Changing an antibody Fv against a HigB family toxin

The target is a type II toxin-antitoxin system HigB family toxin from Verrucomicrobiota.

Target sequence: MRIITRKFLEAAKRTHAKARAPLDHWFRITRAAQWRDFNQTRKTFAHADQVTAKSGRIVTVFNITNDFRLITAIHYNRQEVFTMRFLTHAEYSKNTWIASL

Starting Fv, with heavy (HC) and light (LC) chains each numbered sequentially: VH: EVKLLESGGGLVQPGGSQKLSCAASGFTLSFYAMSWVRQAPGKGLEWIGEILASDGDANYTPSLKDKFIISRDNAKNTLYLQMSKVRSEDTALYYCARKRMGYMDYWGQGTTLTVSS VL: DIVMTQAAFSNPVTLGTSASISCRSSKSITDPFGITALYWYLQKPGQSPQLLIYQGSNRYSGVPDRFSSSGSGTDFTLRISRVEAEDVGVYYCAQNYGELMTFGGGTKLEIK

Backbone model:
Amino acid sequence: MRIITRKFLEAAKRTHAKARAPLDHWFRITRAAQWRDFNQTRKTFAHADQVTAKSGRIVTVFNITNDFRLITAIHYNRQEVFTMRFLTHAEYSKNTWIASL
Amino acid sequence: EVKLLESGGGLVQPGGSQKLSCAASGFTLSFYAMSWVRQAPGKGLEWIGEILASDGDANYTPSLKDKFIISRDNAKNTLYLQMSKVRSEDTALYYCARKRMGYMDYWGQGTTLTVSS
Amino acid sequence: DIVMTQAAFSNPVTLGTSASISCRSSKSITDPFGITALYWYLQKPGQSPQLLIYQGSNRYSGVPDRFSSSGSGTDFTLRISRVEAEDVGVYYCAQNYGELMTFGGGTKLEIK
């Protein structure tokens, strides 16, 4: 999968030092993956969740450890993963991000 | 408060068809994956399948995939389980549940389907 | 399919003591992140199932800290410290690795 953008991930790692190694691990696995649908994504990351935002946008949520959530949009036909939000577990649990996407 | 309420159970003849409903309140059903789970009398839990948040894609327990259709009506905020060619072993309490990150956090009370023998 | 195996009954316990419930998967349910797709549910008599533990060892909101889960690979244990009368019921382990979910057969908690 092509990840859009690495700049977003670098910013997340600067803000959250504890997420650095886990985000690098997520990046390496995801860059090497060729997911064709959400079921294949879940075989790679069993914790992955699919949510429809209020805009109608379909997002895929990854646990980056128990403390962080990476919100992405995956275009399976283009083999692209867009990084949209990086949230703490507390921010994610408020569900306010669903309305903003 | 998240609530799920199943309905549409009752007595059905063998070989018949039945459609179960799950009315959701306190959340938008189409934002989440939803599951159906059944429990035959005196038996354990059996996962039937799920409908994904996207475009209504569904996954089923392989042995049940030709028998059940999971669907939803977003305007009614309602999940459905369509059953065909029911047999006595389909007698069970049927639950719907909201799914997140591989777990089911909210369950309905269930609706009982009885297939006459 | 990934088969989840449980004994039908736990060892009987006295109120206020600890209980352990074992679960085994037929193959690994741990993802490349090291997160285990293991879940525990309690079904109290006459009630719907309720979530206790998600993704290996995480307690769901409102679950007392006397509930804990451990294990890795294929062998998992739910431990209940200071068992209370309201803990009576059937405990199910489940896996959701990928698109399919499977439950164990359930373990009934027995109190002396």

All structures are models, and all effects on binding are predicted from them, not measured.

The first variant has threonine in place of HC Ser54 and histidine in place of LC Asp31, and is predicted to bind far less tightly than the starting design. It has no reliable pose. The serine hydrogen-bonded to target Gln50, and the aspartate to target His47 and the Ala46 backbone. Either replacement could be responsible.

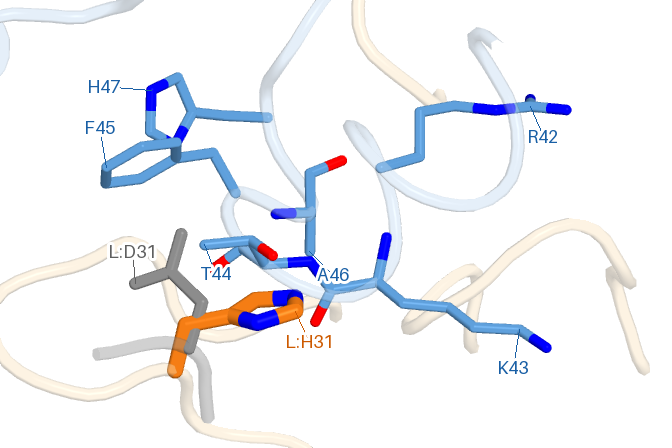
Histidine in place of LC Asp31, overlaid on the earlier pose by target Ala46 and His47, with the old side chain gray, the new orange and the target blue. Dashes in these pictures mark polar contacts in a single prediction; some don't hold up in repeat predictions, and the text doesn't count them.

With isoleucine in place of HC Leu52 and valine in place of HC Ser54, the modelled interaction is greatly weakened, again without a dependable pose. Leu52 lay against target Phe38, and Ser54 against target Ile58. Both newcomers branch close to the backbone, which may crowd this CDR-H2 loop.

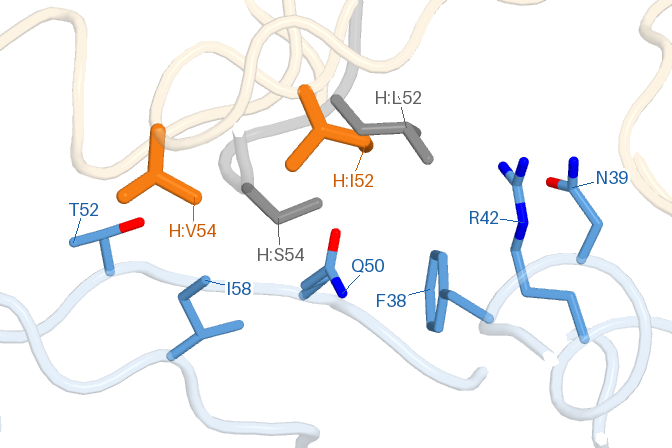
Isoleucine and valine in place of HC Leu52 and Ser54, overlaid on the earlier pose by target Phe38, Gln50 and Ile58.

With leucine in place of LC Ile35 and valine in place of LC Tyr97, predicted affinity holds about steady. Leucine rests on target His47 as isoleucine did. Valine loses the tyrosine's hydrogen bond to the target Lys43 backbone and only grazes Ala46, though new hydrogen bonds elsewhere may compensate. The starting design remains the running best.

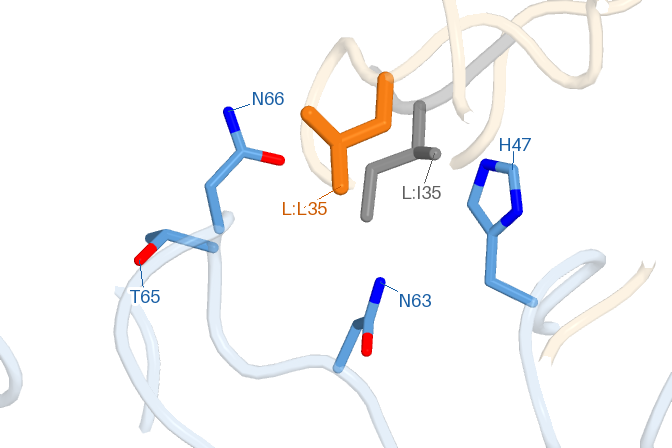
Leucine in place of LC Ile35, beside target His47 and Asn63.

Valine in place of HC Phe31 improves predicted binding and gives a new running best. The backbone hydrogen bond to target Thr52 survives, while the ring's packing against target Thr52, Ala53, Lys54 and Ile98 disappears. The contacts do not explain the gain, but the ring appears dispensable.

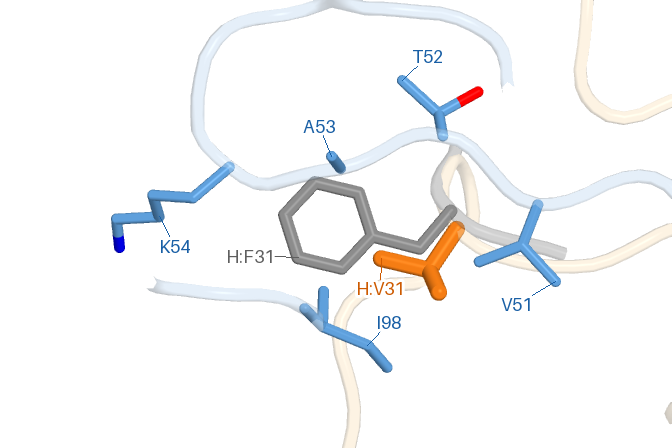
Valine in place of HC Phe31, near target Thr52 and Ile98.

It seems from the prediction that a variant with valine in place of HC Ser54 and phenylalanine in place of LC Asp31 binds far less strongly than the running best. No convincing pose emerges. Neither side chain can form the hydrogen bonds that its predecessor made, to target Gln50 and the Ala46 backbone respectively.

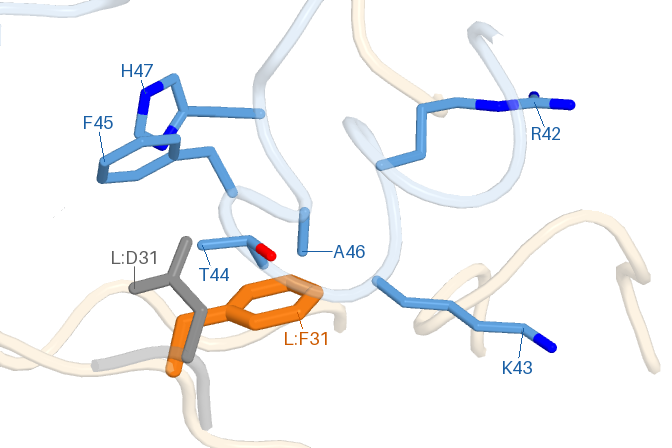
Phenylalanine in place of LC Asp31, overlaid on the earlier pose by target Phe45, Ala46 and His47.

The variant with serine in place of HC Arg100 is expected to bind less tightly than the running best. Arginine both packed against and hydrogen-bonded to target Tyr92. Serine bonds to target Asp49 instead, apparently a poor substitute for the longer reach.

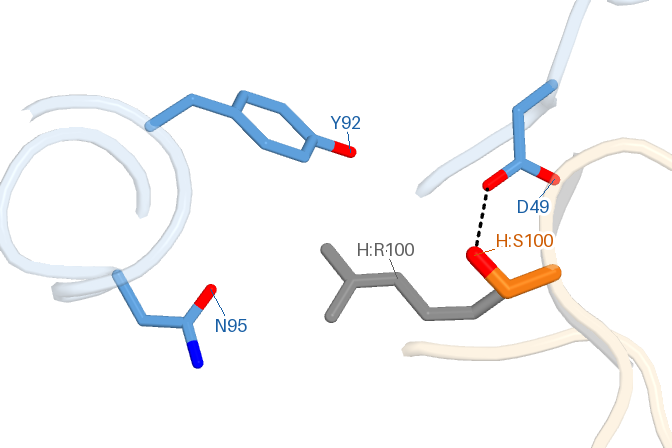
Serine in place of HC Arg100, with target Asp49 and Tyr92.

With asparagine in place of LC Phe33 and methionine in place of LC Ala37, the modelled interaction is strengthened, and both join the running best. Asparagine gives up the ring's contacts with target Pro22, His25 and Trp26, keeps Phe45 and His47, and hydrogen-bonds to the target Asn63 backbone. Methionine packs on target Ala46 and His47, where alanine hardly reached Ala46. A better fit around this target loop may explain the gain, but the changes share the credit.

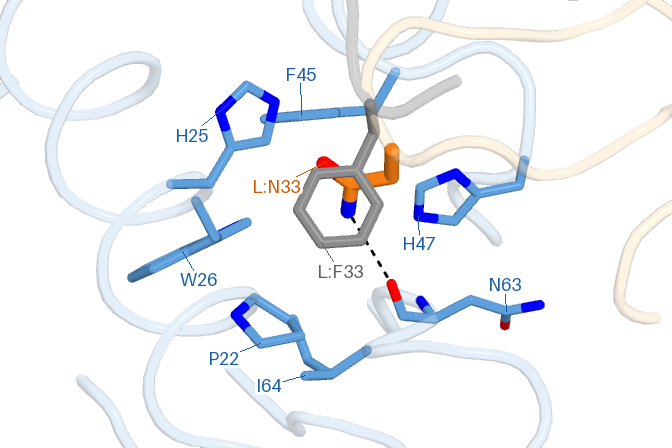
Asparagine in place of LC Phe33, among target Trp26, Phe45, His47 and Asn63.

With alanine in place of HC Leu52 and leucine in place of LC Ile35, predicted affinity falls sharply and the pose becomes uncertain. Ile35 lay against target His47 and Asn63, but leucine was tolerated there in an earlier variant. The likelier cause is that alanine is too short to cover target Phe38.

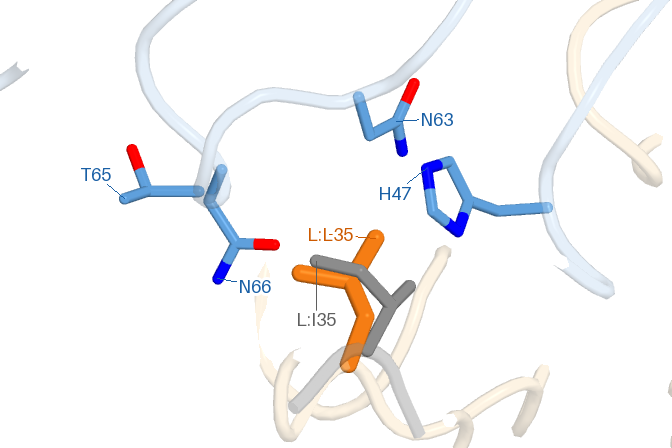
Leucine in place of LC Ile35, with target His47, Asn63 and Thr65.

Lysine in place of HC Arg100, together with phenylalanine in place of LC Asn33, gives poorer predicted binding. Lysine keeps arginine's packing on target Tyr92 and its hydrogen bond to Asn95, but loses the bond to Tyr92. The restored ring touches more of the target, including Trp26, yet forfeits the Asn63 backbone bond. Either lost hydrogen bond could outweigh the broader contact.

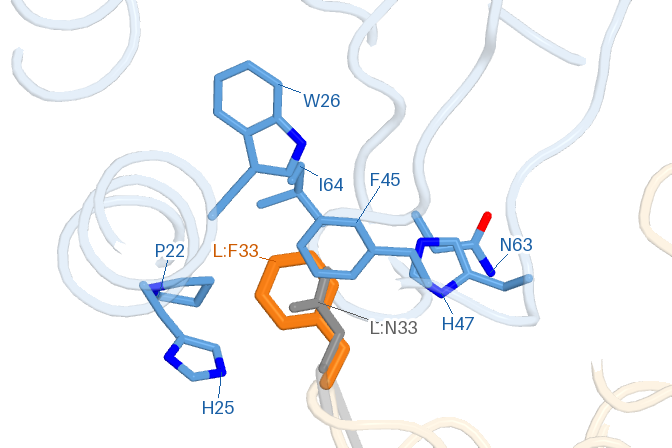
Phenylalanine in place of LC Asn33, among target His25, Trp26, Phe45 and Asn63.

The variant with arginine in place of both LC Asp31 and LC Gly98 appears in the model to bind far less strongly, with no trustworthy pose. Aspartate hydrogen-bonded to target Ala46 and His47, and the glycine backbone to target Arg42. Long, positive side chains probably suit neither the backbone contacts nor the nearby positive charge.

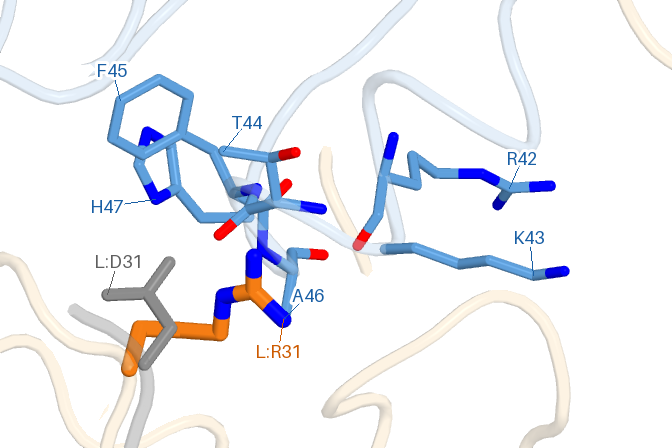
Arginine in place of LC Asp31, overlaid on the earlier pose by target Arg42, Ala46 and His47.

The variant with phenylalanine in place of LC Tyr54 and lysine in place of LC Tyr97 is predicted to bind less tightly than the running best. Without its hydroxyl, the framework residue at 54 cannot hydrogen-bond to target His89. Lysine scarcely meets target Ala46, but valine did no better in a variant that held steady, so the hydroxyl may matter more.

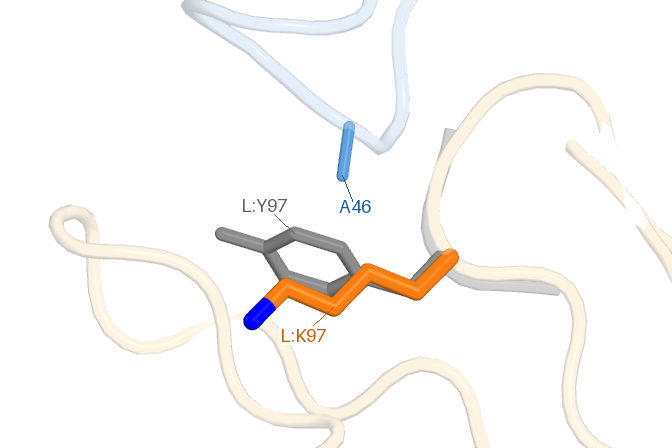
Lysine in place of LC Tyr97, near target Ala46.

With alanine in place of HC Ser54 and valine in place of LC Glu99, the computed interaction is strengthened, and the pair is carried forward. Alanine drops the side-chain hydrogen bond to target Gln50 but keeps the backbone bond and the packing on Ile58. Valine sits against target Asn39 as glutamate did. The contacts leave the gain unexplained, though the serine hydroxyl is evidently unnecessary.

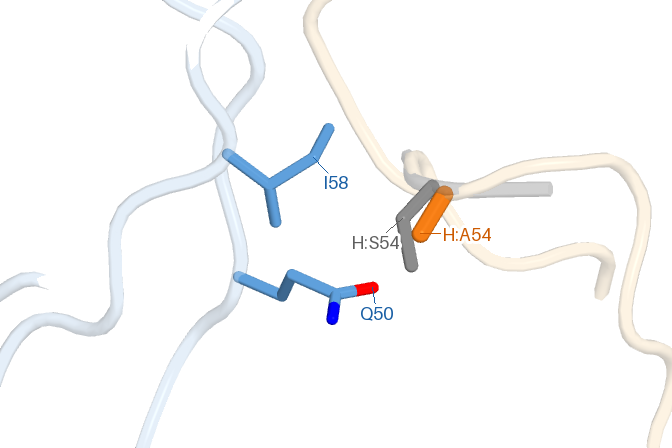
Alanine in place of HC Ser54, beside target Gln50 and Ile58.

With leucine in place of HC Ala54 and glutamine in place of LC Pro32, predicted affinity falls. Glutamine retains proline's backbone hydrogen bond to target His25. Leucine still bonds to target Gln50 through its backbone but, despite its size, loses contact with Ile58, suggesting a poor fit.

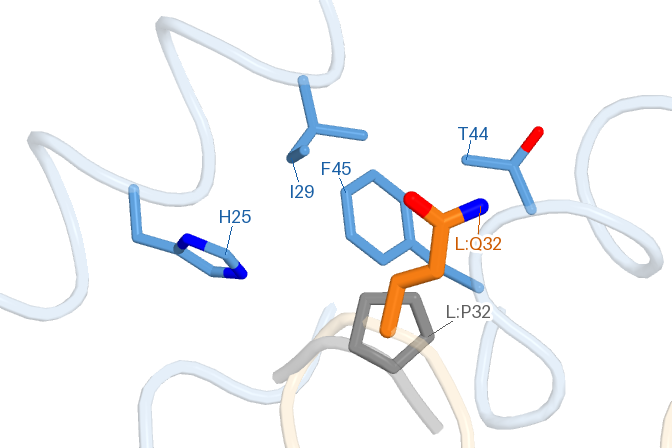
Glutamine in place of LC Pro32, near target His25 and Thr44.

Leucine in place of HC Ala54, now with serine in place of LC Gly98, gives poorer predicted binding. Leucine again misses target Ile58, and serine, like glycine, only brushes target Arg42. The salt bridge from HC Glu50 to that arginine also disappears, which may add to the cost.

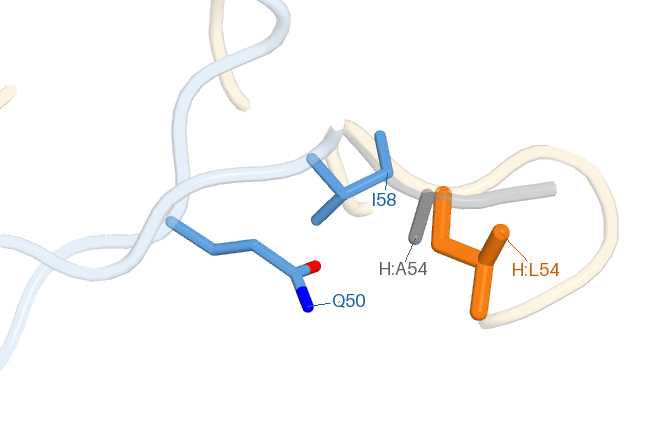
Leucine in place of HC Ala54, with target Gln50 and Ile58.

It seems from the modelling that isoleucine in place of HC Ala33, with proline in place of HC Ala53, makes binding stronger, and this becomes the running best. Isoleucine reaches target Phe38, where alanine made no lasting contact. Proline keeps the packing on target Val51 and extends it to Gln50. LC Gly98 also gains a backbone hydrogen bond to target Ala46. Added nonpolar contact is a plausible reason, though neither change is tested alone.

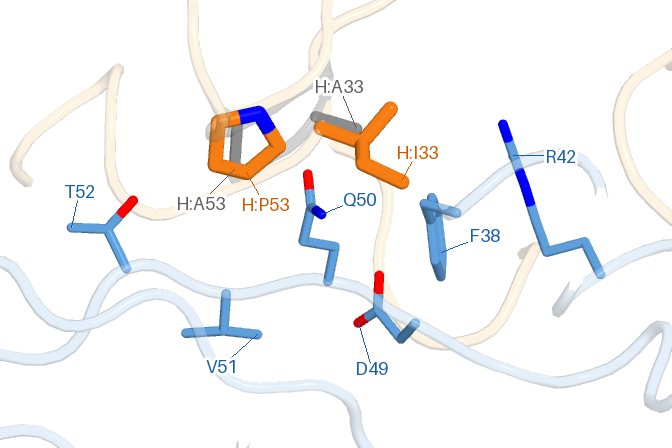
Isoleucine and proline in place of HC Ala33 and Ala53, by target Phe38, Gln50 and Val51.

The variant with glutamine in place of HC Leu52 and asparagine in place of LC Gly98 is expected to bind far less tightly than the running best. Glutamine still lies on target Phe38 and adds a hydrogen bond to Asn39, but is a more polar partner for the ring. Asparagine loses glycine's backbone bond to target Ala46 and finds no stable contact, perhaps for lack of room.

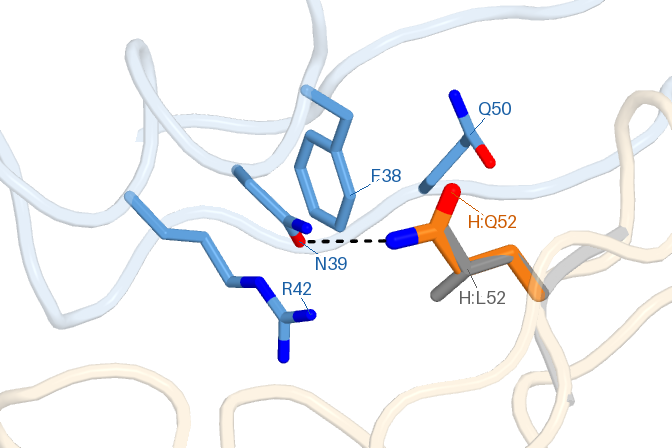
Glutamine in place of HC Leu52, beside target Phe38 and Asn39.

With glutamine alone in place of HC Glu50, the modelled interaction is greatly weakened. The salt bridge to target Arg42 vanishes, and the LC Gly98 backbone switches from target Ala46 to Arg42. Because the two side chains are nearly the same shape, the negative charge is probably what counts.

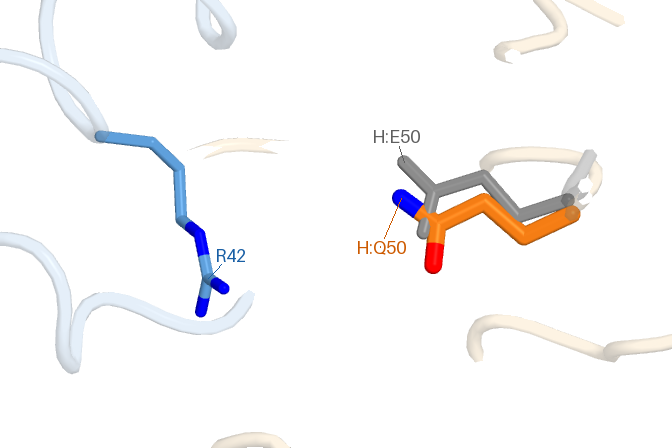
Glutamine in place of HC Glu50, near target Arg42.

The best design overall carries HC Val31, Ile33, Pro53 and Ala54 with LC Asn33, Met37 and Val99. Its interface is modelled with confidence, and it is predicted to bind far better than the start.

Final sequence: VH: EVKLLESGGGLVQPGGSQKLSCAASGFTLSVYIMSWVRQAPGKGLEWIGEILPADGDANYTPSLKDKFIISRDNAKNTLYLQMSKVRSEDTALYYCARKRMGYMDYWGQGTTLTVSS VL: DIVMTQAAFSNPVTLGTSASISCRSSKSITDPNGITMLYWYLQKPGQSPQLLIYQGSNRYSGVPDRFSSSGSGTDFTLRISRVEAEDVGVYYCAQNYGVLMTFGGGTKLEIK

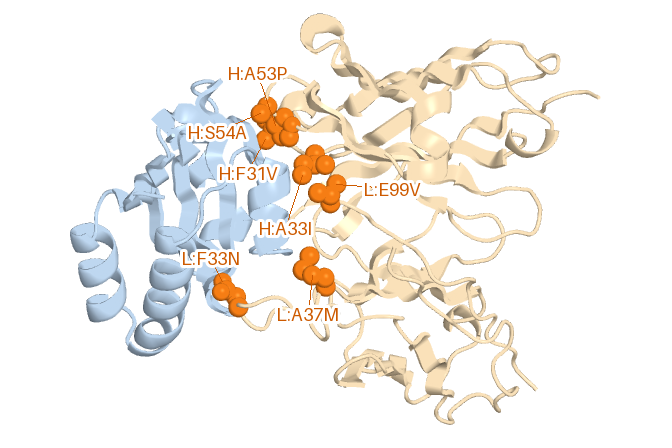
The final complex, with the target pale blue, the binder pale orange and the changed side chains as orange spheres.

Against this target, the predictions favor an acidic HC Glu50 facing target Arg42 and a long HC Arg100 reaching target Tyr92, the clearest lessons because each was changed alone. They also favor valine over phenylalanine at HC 31, where the backbone pairs with target Thr52.

The remaining preferences come from paired changes and are less certain. Target Phe38 appears to suit nonpolar cover from HC Leu52 and Ile33, while target Gln50, Val51 and Ile58 suit compact HC Pro53 and Ala54. Around target Phe45, Ala46 and His47, the models favor LC Asp31 and Asn33 for hydrogen bonds, Met37 for packing and Gly98 for a close backbone approach. LC Tyr54 is best left with its hydroxyl for target His89.

The predictions argue against neutralizing HC Glu50, shortening HC Arg100, replacing HC Leu52, putting threonine, valine or leucine at HC 54, placing bulky residues at LC 31, or adding a side chain at LC 98.